Biochemist: The site on this bacterial lipocalin from Sulfurospirillum is mostly loops, with aromatic rings lying near charged side chains. How does a 67-residue minibinder cover the greasy parts while satisfying the charges?

The target sequence is MHKLWLMALVFLNAFAYELPTVPSVDMERYLGRWYEIARFDHSFERGCDEVEAFYTLRDDGMIGVENSCFKRATQKKNVAYGRAKVVDEVSRAKLKVTFFWPFYGDYWIVDVAEDYSYAMVSEPSKRYFWILSRTPTIDEDVLSRLLSYANYLGFDTEKIIWRTPLQRDEVRRE

The starting binder is GMTKKEVLELLEKIFEDAKHDFSEALRVYEEAKKKGDKKVAKNAEKYMKMLSKMKAQDVKEALAELN

The predicted pose of the binder on its target:
């Protein structure tokens, strides 16, 4: 009887283990424009190129979110407006985002550069994944380290969809 | 162009995403109806209609990738 109860407790603790986030975020430095370097495929960005996010501080203290992309099927710019709130005041690395109230998704800042030049974002189930950068390109050594960290955390980096311009620019030098 | 195997794997992911998204939206809708919260119920219904169109487009685009 004791062993079965202890095994149930072990299973509950295993489900309680969470994707780590950075211990602290300076949200003012996190605001502004981010270029999406990498993502996992998901319905809201499927068929989107040149994805960008723009974060602002709203009068109500929430974060304004403007996500834009170029939709290949329509050959038009799509823009989605949302808002986010910090839900962990200690780290400020865990947010909830809505583009269609009352539905919220988790937004967890898993890594962010000391100079805020890049970030890695996901959520507890690891179903979503992003690498963001202040520029449309990212240094190869930085990218290599981020991918190693993502693999360590259990993300399947073979599933990543990359920003198109990085591959195209590589060919130009010839 | 994708292989048949790759298209089937993408379709499986699309349907798994759809099951997750619709289950959550339906739960929110049913709770709102029970509480008489007409605004939440209406928004959840609109959201489910949007999801339906999105998933249909995802399937169409996935099938278009077949070699």
């Amino acid at each position: 009887m004791h062993k079965l109860w202890l095994m149930a407790l072990v299973f509950l603790n295993a489900f309680a283990y969470e994707l780590p986030t950075v211990p602290s975020v300076d949200m003012e430095r996190y605001l502004g424009r981010w270029y999406e370097i990498a993502r996992f495929d998901h319905s809201f960005e499927r068929g989107c190129d040149e994805v960008e996010a723009f974060y602002t501080l709203r009068d109500d203290g929430m974060i304004g979110v403007e996500n834009s992309c170029f939709k290949r099927a329509t050959q038009k710019k799509n823009v989605a407006y949302g808002r986010a709130k910090v839900v962990d005041e200690v780290s400020r690395a865990k947010l909830k985002v809505t583009f269609f109230w009352p539905f919220y998704g988790d937004y967890w800042i898993v890594d962010v550069a000391e100079d805020y030049s890049y970030a890695m974002v996901s959520e507890p189930s690891k179903r979503y994944f992003w690498i963001l950068s202040r520029t449309p390109t990212i240094d190869e050594d930085v990218l290599s380290r981020l991918l190693s960290y993502a693999n360590y955390l259990g993300f399947d980096t073979e599933k990543i969809i990359w920003r198109t311009p990085l591959q195209r620019d590589e060919v130009r030098r010839e | 162009g994708m292989t048949k195997k790759e298209v089937l794997e993408l379709l499986e992911k699309i349907f798994e995403d759809a099951k997750h998204d619709f289950s959550e939206a339906l739960r929110v809708y049913e709770e709102a109806k029970k509480k008489g919260d007409k605004k939440v119920a209406k928004n959840a219904e609109k959201y489910m209609k949007m999801l339906s169109k999105m998933k249909a487009q995802d399937v169409k685009e996935a099938l278009a990738e077949l070699n």

Structural biologist: It begins with two helices laid against the site. Every structure and effect here comes from comparing predicted complexes, so none is measured. Each mutant is made from the best design so far, the parent sequence, and judged against it.

Biochemist: Is the I14T, Y47F mutant a weaker or stronger partner for the target?

Structural biologist: Weaker, the prediction suggests. In the first helix, I14 rests against target R46, which the smaller threonine hardly reaches. In the second, F47 covers target F100 and F103 as tyrosine does, but lacks its hydroxyl. Either mutation could be responsible.

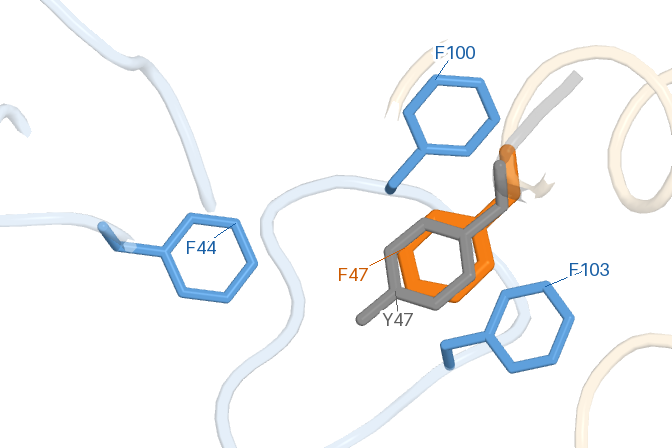
Y47F beside target F44, F100 and F103, with the old side chain gray, the new one orange and the target's residues blue. These views use one predicted model apiece and draw its polar contacts as dashes; the text counts only contacts that most of the models share.

Biochemist: Is E61V a stronger binder than the parent sequence?

Structural biologist: No, it is predicted to be weaker. E61, late in the second helix, grazes target R46, K71 and A73. Valine makes no lasting contact, and binder M50 loses its packing on target F44. A long acidic side chain probably suits this basic patch better.

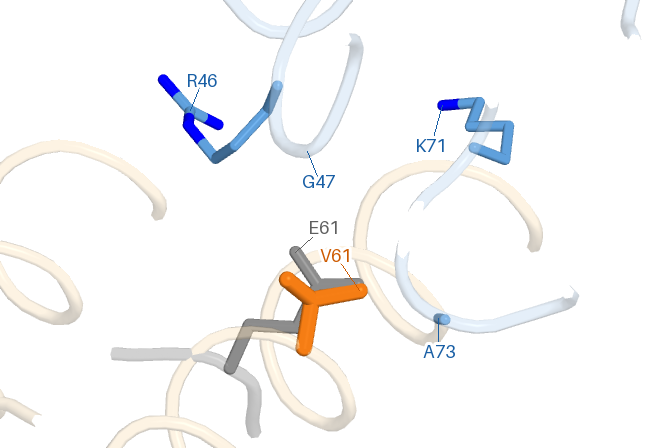
E61V with target R46, K71 and A73.

Biochemist: True or false: N43Q with K55R would cost the binder some of its binding.

Structural biologist: False; it gains predicted binding. Both sit in the second helix. Q43 keeps asparagine's hydrogen bond to the backbone of target W101 and, being one carbon longer, also packs against that residue. R55 gives up lysine's hydrogen bond to target S43 and lies near the like charge of target R46, while binder M54 slips off target S43. Glutamine looks the likelier help, though it isn't tested alone. Both mutations enter the parent sequence.

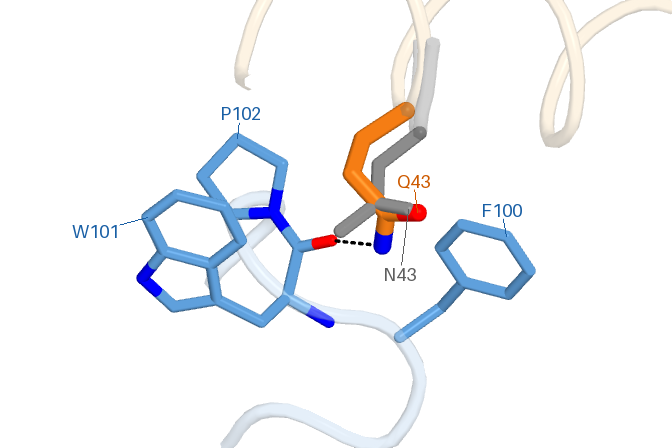
N43Q with target F100, W101 and P102.

Biochemist: Quick sanity check on E16D with A56K: gain, loss, or wash?

Structural biologist: A predicted gain. In the first helix, E16 only brushes target R127, whereas D16 forms a salt bridge, perhaps because the shorter side chain positions its carboxylate better. Position 56 has no settled contact as alanine or lysine. Binder K13 regains a backbone hydrogen bond to target D41, and binder M54 returns to target S43. The credit can't be divided, and both mutations carry forward.

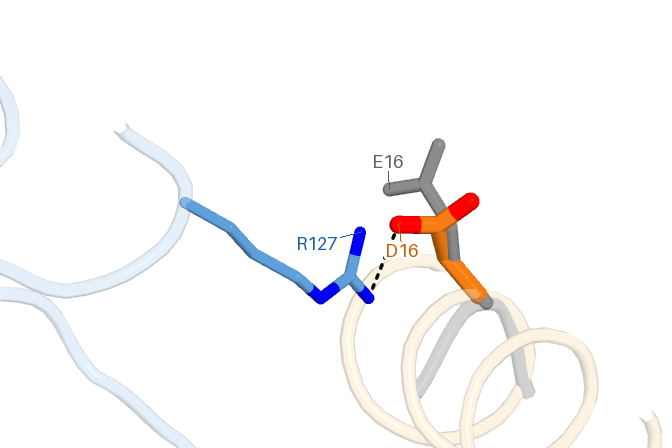
E16D with target R127.

Biochemist: Is K13E with M50K a stronger or weaker binder than the parent sequence?

Structural biologist: Weaker, as modelled. K13, in the first helix, packs on target D41 besides bonding to its backbone. Glutamate does neither, plausibly repelled by that acid. M50, in the second, lies across target F44 and F100, but lysine keeps only F100, and binder Y47 also loses target F44. Both charges may be poorly placed.

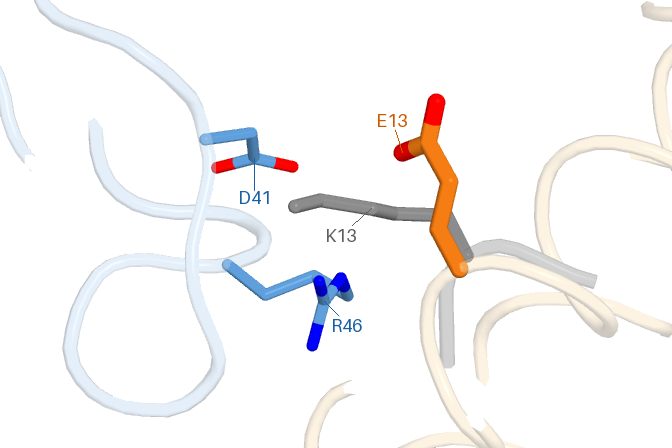
K13E with target D41 and R46.

Biochemist: Does L10A with E24D make a weaker or stronger partner?

Structural biologist: Apparently neither, going by the prediction. L10 skims target D41 and R46, and alanine drops those contacts. Position 24 just reaches target F103 with either acid, and binder D58 adds packing on target R46. These two first-helix positions seem peripheral, so the parent sequence stays.

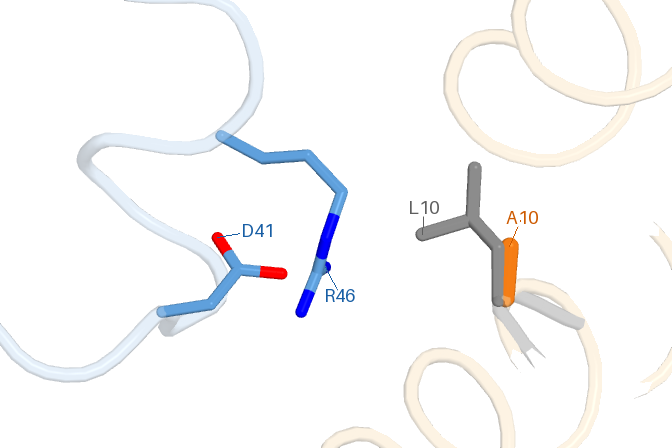
L10A with target D41 and R46.

Biochemist: Does K46R with Y47E bind more strongly than the parent sequence?

Structural biologist: No, its computed binding is weaker. Binder position 46 only grazes target F100 either way. Y47 spans target F44, F100 and F103, whereas glutamate misses F44. Binder A44 and M50 also lose their packing on target F103 and F100, respectively. I suspect the cost comes from putting a carboxylate among aromatic rings, though the mutations aren't separated.

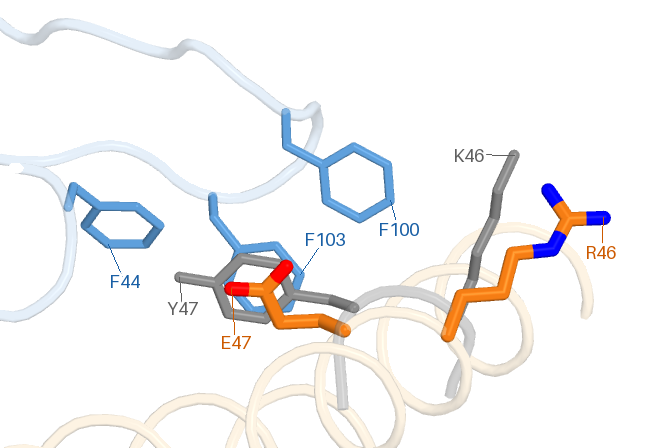
Y47E and K46R with target F44, F100 and F103.

Biochemist: True or false: N67D would cost the binder some of its hold on the target.

Structural biologist: False; predicted binding is retained. This is the binder's last residue, and neither the amide nor the acid has a steady contact with the target. The parent sequence keeps asparagine.

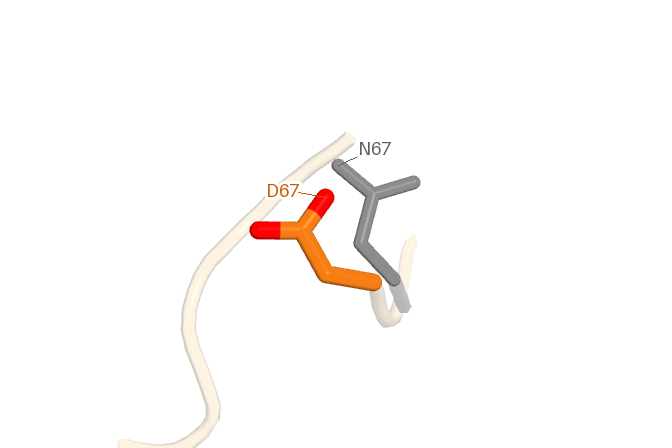
N67D, with no target residue close enough to draw.

Biochemist: V40H with D58N: gain, loss, or wash?

Structural biologist: A predicted loss. Both are in the second helix. H40 sits on target W101 and P102 as valine does, and binder Q43 adds contact with that proline. D58, however, forms a salt bridge with target R46, and neutral asparagine merely packs there. Losing that charge pair is the likelier cause, although histidine may contribute.

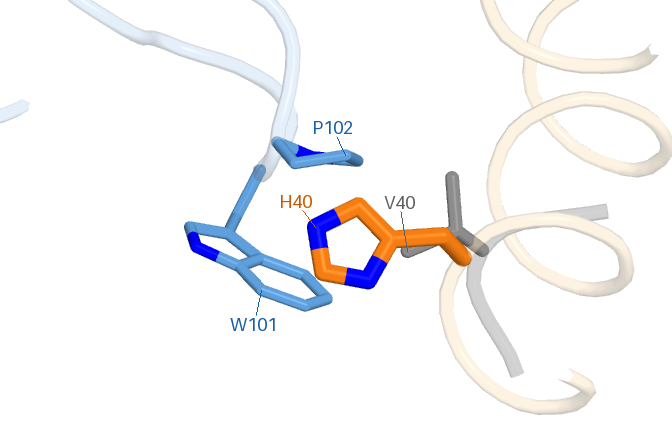
V40H with target W101 and P102.

Biochemist: Is D21K with L51F stronger or weaker than the parent sequence?

Structural biologist: Much weaker, by prediction. D21, in the first helix, hydrogen-bonds to target S43, while lysine bonds to target Y128 instead. In the second helix, F51 packs on target F44, which leucine scarcely meets. Binder E24 gains packing on target F103, but binder K13 loses its bond to target D41, and binder D17 its salt bridge with target R127. The reversed charge, the extra bulk, or both may unseat the first helix.

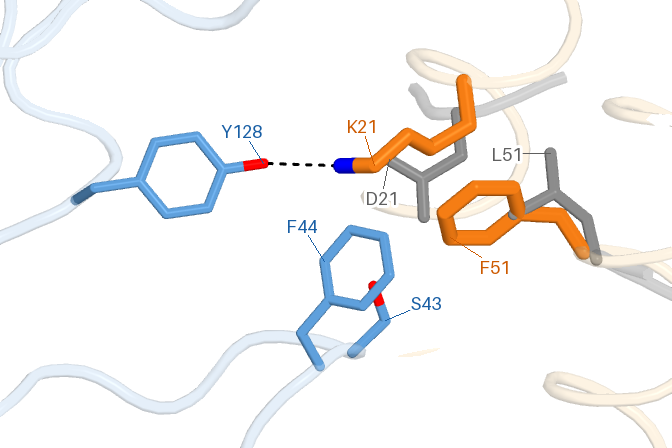
D21K and L51F with target S43, F44 and Y128.

Biochemist: Is the K13Q, H20R mutant a weaker or stronger partner?

Structural biologist: Neither, it appears from the modelling. Q13 keeps the backbone bond to target D41, losing the packing but also lysine's like-charge encounter with target R127. R20 leans on R127 as histidine does, now bringing its own positive charge. Binder D16 and D17 lose their salt bridges to that arginine, and binder D21 its bond to target S43. The contacts don't explain why this costs so little. Neither mutation is kept.

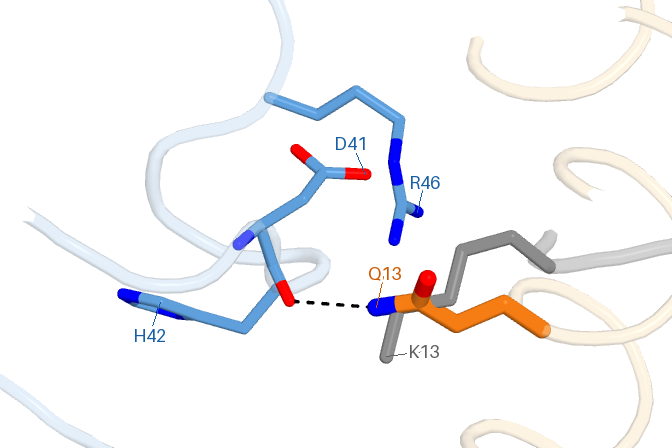
K13Q with target D41, H42 and R46.

Biochemist: Is K13Y a stronger binder than the parent sequence?

Structural biologist: No, it is expected to be weaker. Tyrosine preserves both the packing and the backbone bond at target D41. Binder D17 and H20 even add hydrogen bonds, to the backbone of target S43 and to target R127, respectively. So the contacts don't account for it; perhaps a slender, flexible side chain fits here better than a ring.

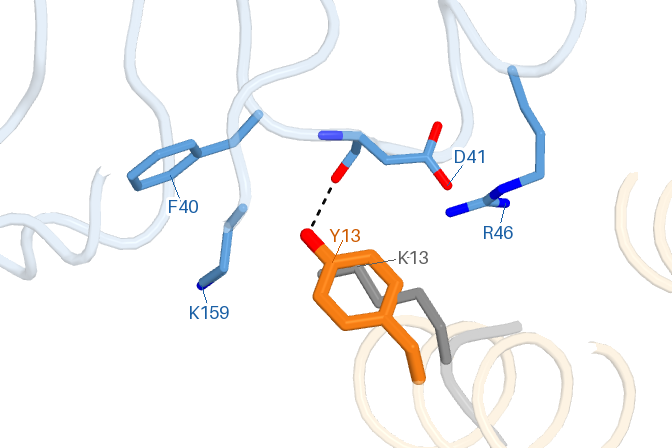
K13Y with target F40, D41, R46 and K159.

Biochemist: True or false: A25K with Y47F would cost the binder some binding.

Structural biologist: True, a great deal of predicted binding is lost, and the binder has no reliable placement from which to read new contacts. In the parent sequence, A25 from the first helix and Y47 from the second both meet target F103. Y47F also appears in a milder loss, so a long, charged lysine crowding alanine's spot is the suspect, though the two mutants have different backgrounds.

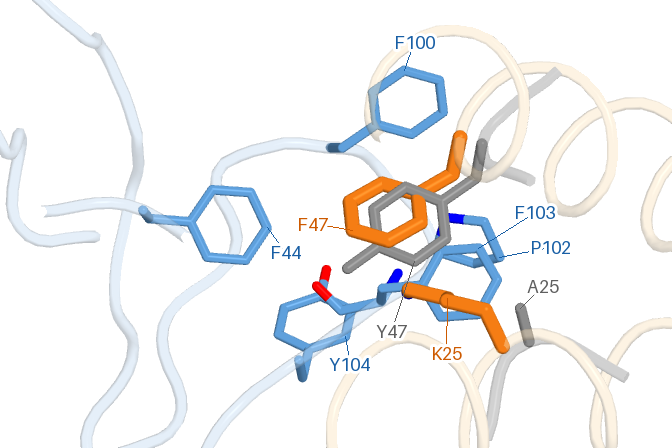
Y47F and A25K laid onto the earlier design's pose, with target F44, F100, P102 and F103.

Biochemist: Quick check on M2K: gain, loss, or wash?

Structural biologist: A predicted wash. Position 2, in the binder's opening loop, has no sustained target contact as methionine or lysine. Binder D58 picks up packing on target R46, to no evident benefit, and the parent sequence stands.

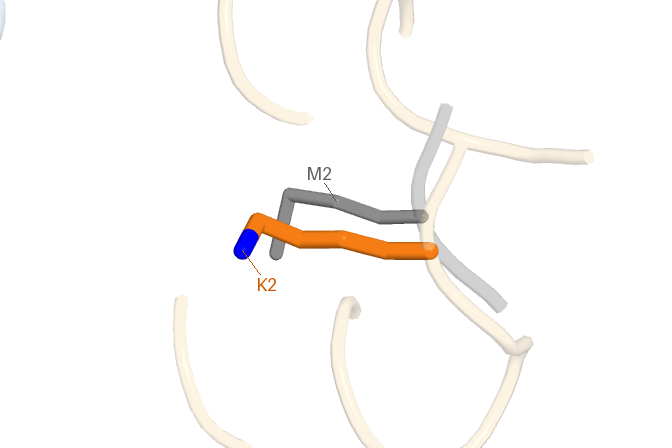
M2K, with no target residue near enough to show.

Biochemist: Is R55L a stronger or weaker binder than the parent sequence?

Structural biologist: Stronger, in the prediction. In the current parent sequence, R55 does hydrogen-bond to target S43, but it remains close to target R46. Leucine has no steady target contact, so relief from repulsion plausibly outweighs the lost bond. Binder D58 gains packing on target R46, though that also happens in mutants that change little. Leucine is kept.

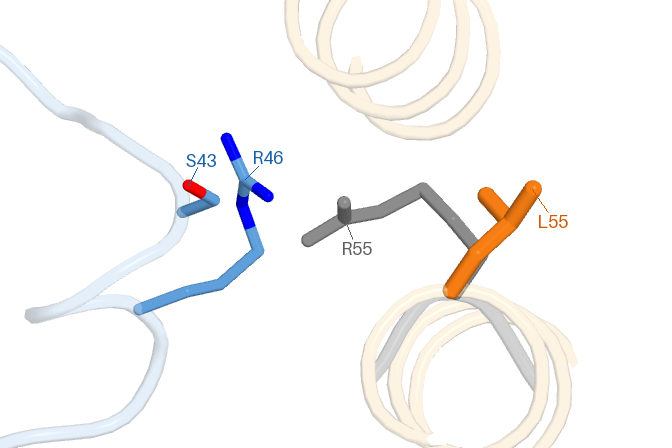
R55L with target S43 and R46.

Biochemist: Which design comes out best overall?

Structural biologist: That one, which differs from the start by E16D, N43Q, K55L and A56K. Its interface is confidently modelled, and its predicted binding is far stronger than the starting binder's.

Its sequence is GMTKKEVLELLEKIFDDAKHDFSEALRVYEEAKKKGDKKVAKQAEKYMKMLSKMLKQDVKEALAELN

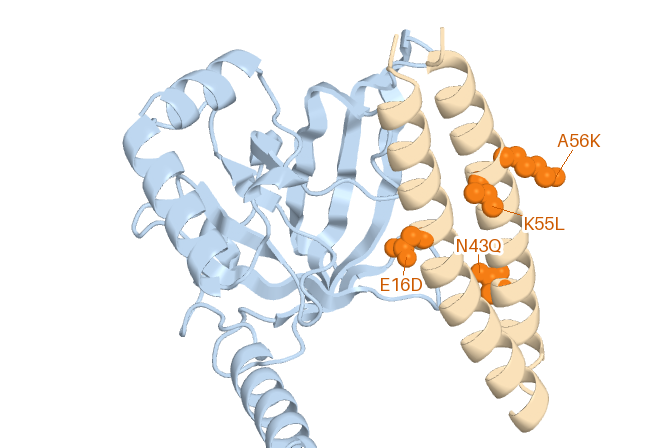
The whole final complex, with the target pale blue, the binder pale orange and side chains that differ from the start as orange spheres.

Biochemist: So what does this target want from a binder?

Structural biologist: The predictions favor a largely nonpolar face over its aromatic residues. Binder Y47, M50 and M54 cover target F44, with the first two also on F100. Binder A25, V28, A44 and Y47 surround target F103, and binder V40 and Q43 meet target W101 and P102, the glutamine adding a backbone hydrogen bond.

Around that, they favor acids facing the target's bases: binder D16 and D17 at R127, binder D17 and D58 at R46, and binder E61 at K71. Binder D21 bonds to target S43, and a flexible hydrogen-bond donor such as lysine suits binder position 13, beside target D41.

Avoid arginine at binder position 55, valine at 61 and tyrosine at 13. On the less certain evidence of paired mutations, also avoid charges at 25, 47 and 50, an acid at 13, and removing the acids at 21 and 58. The binder's two ends seem to matter little.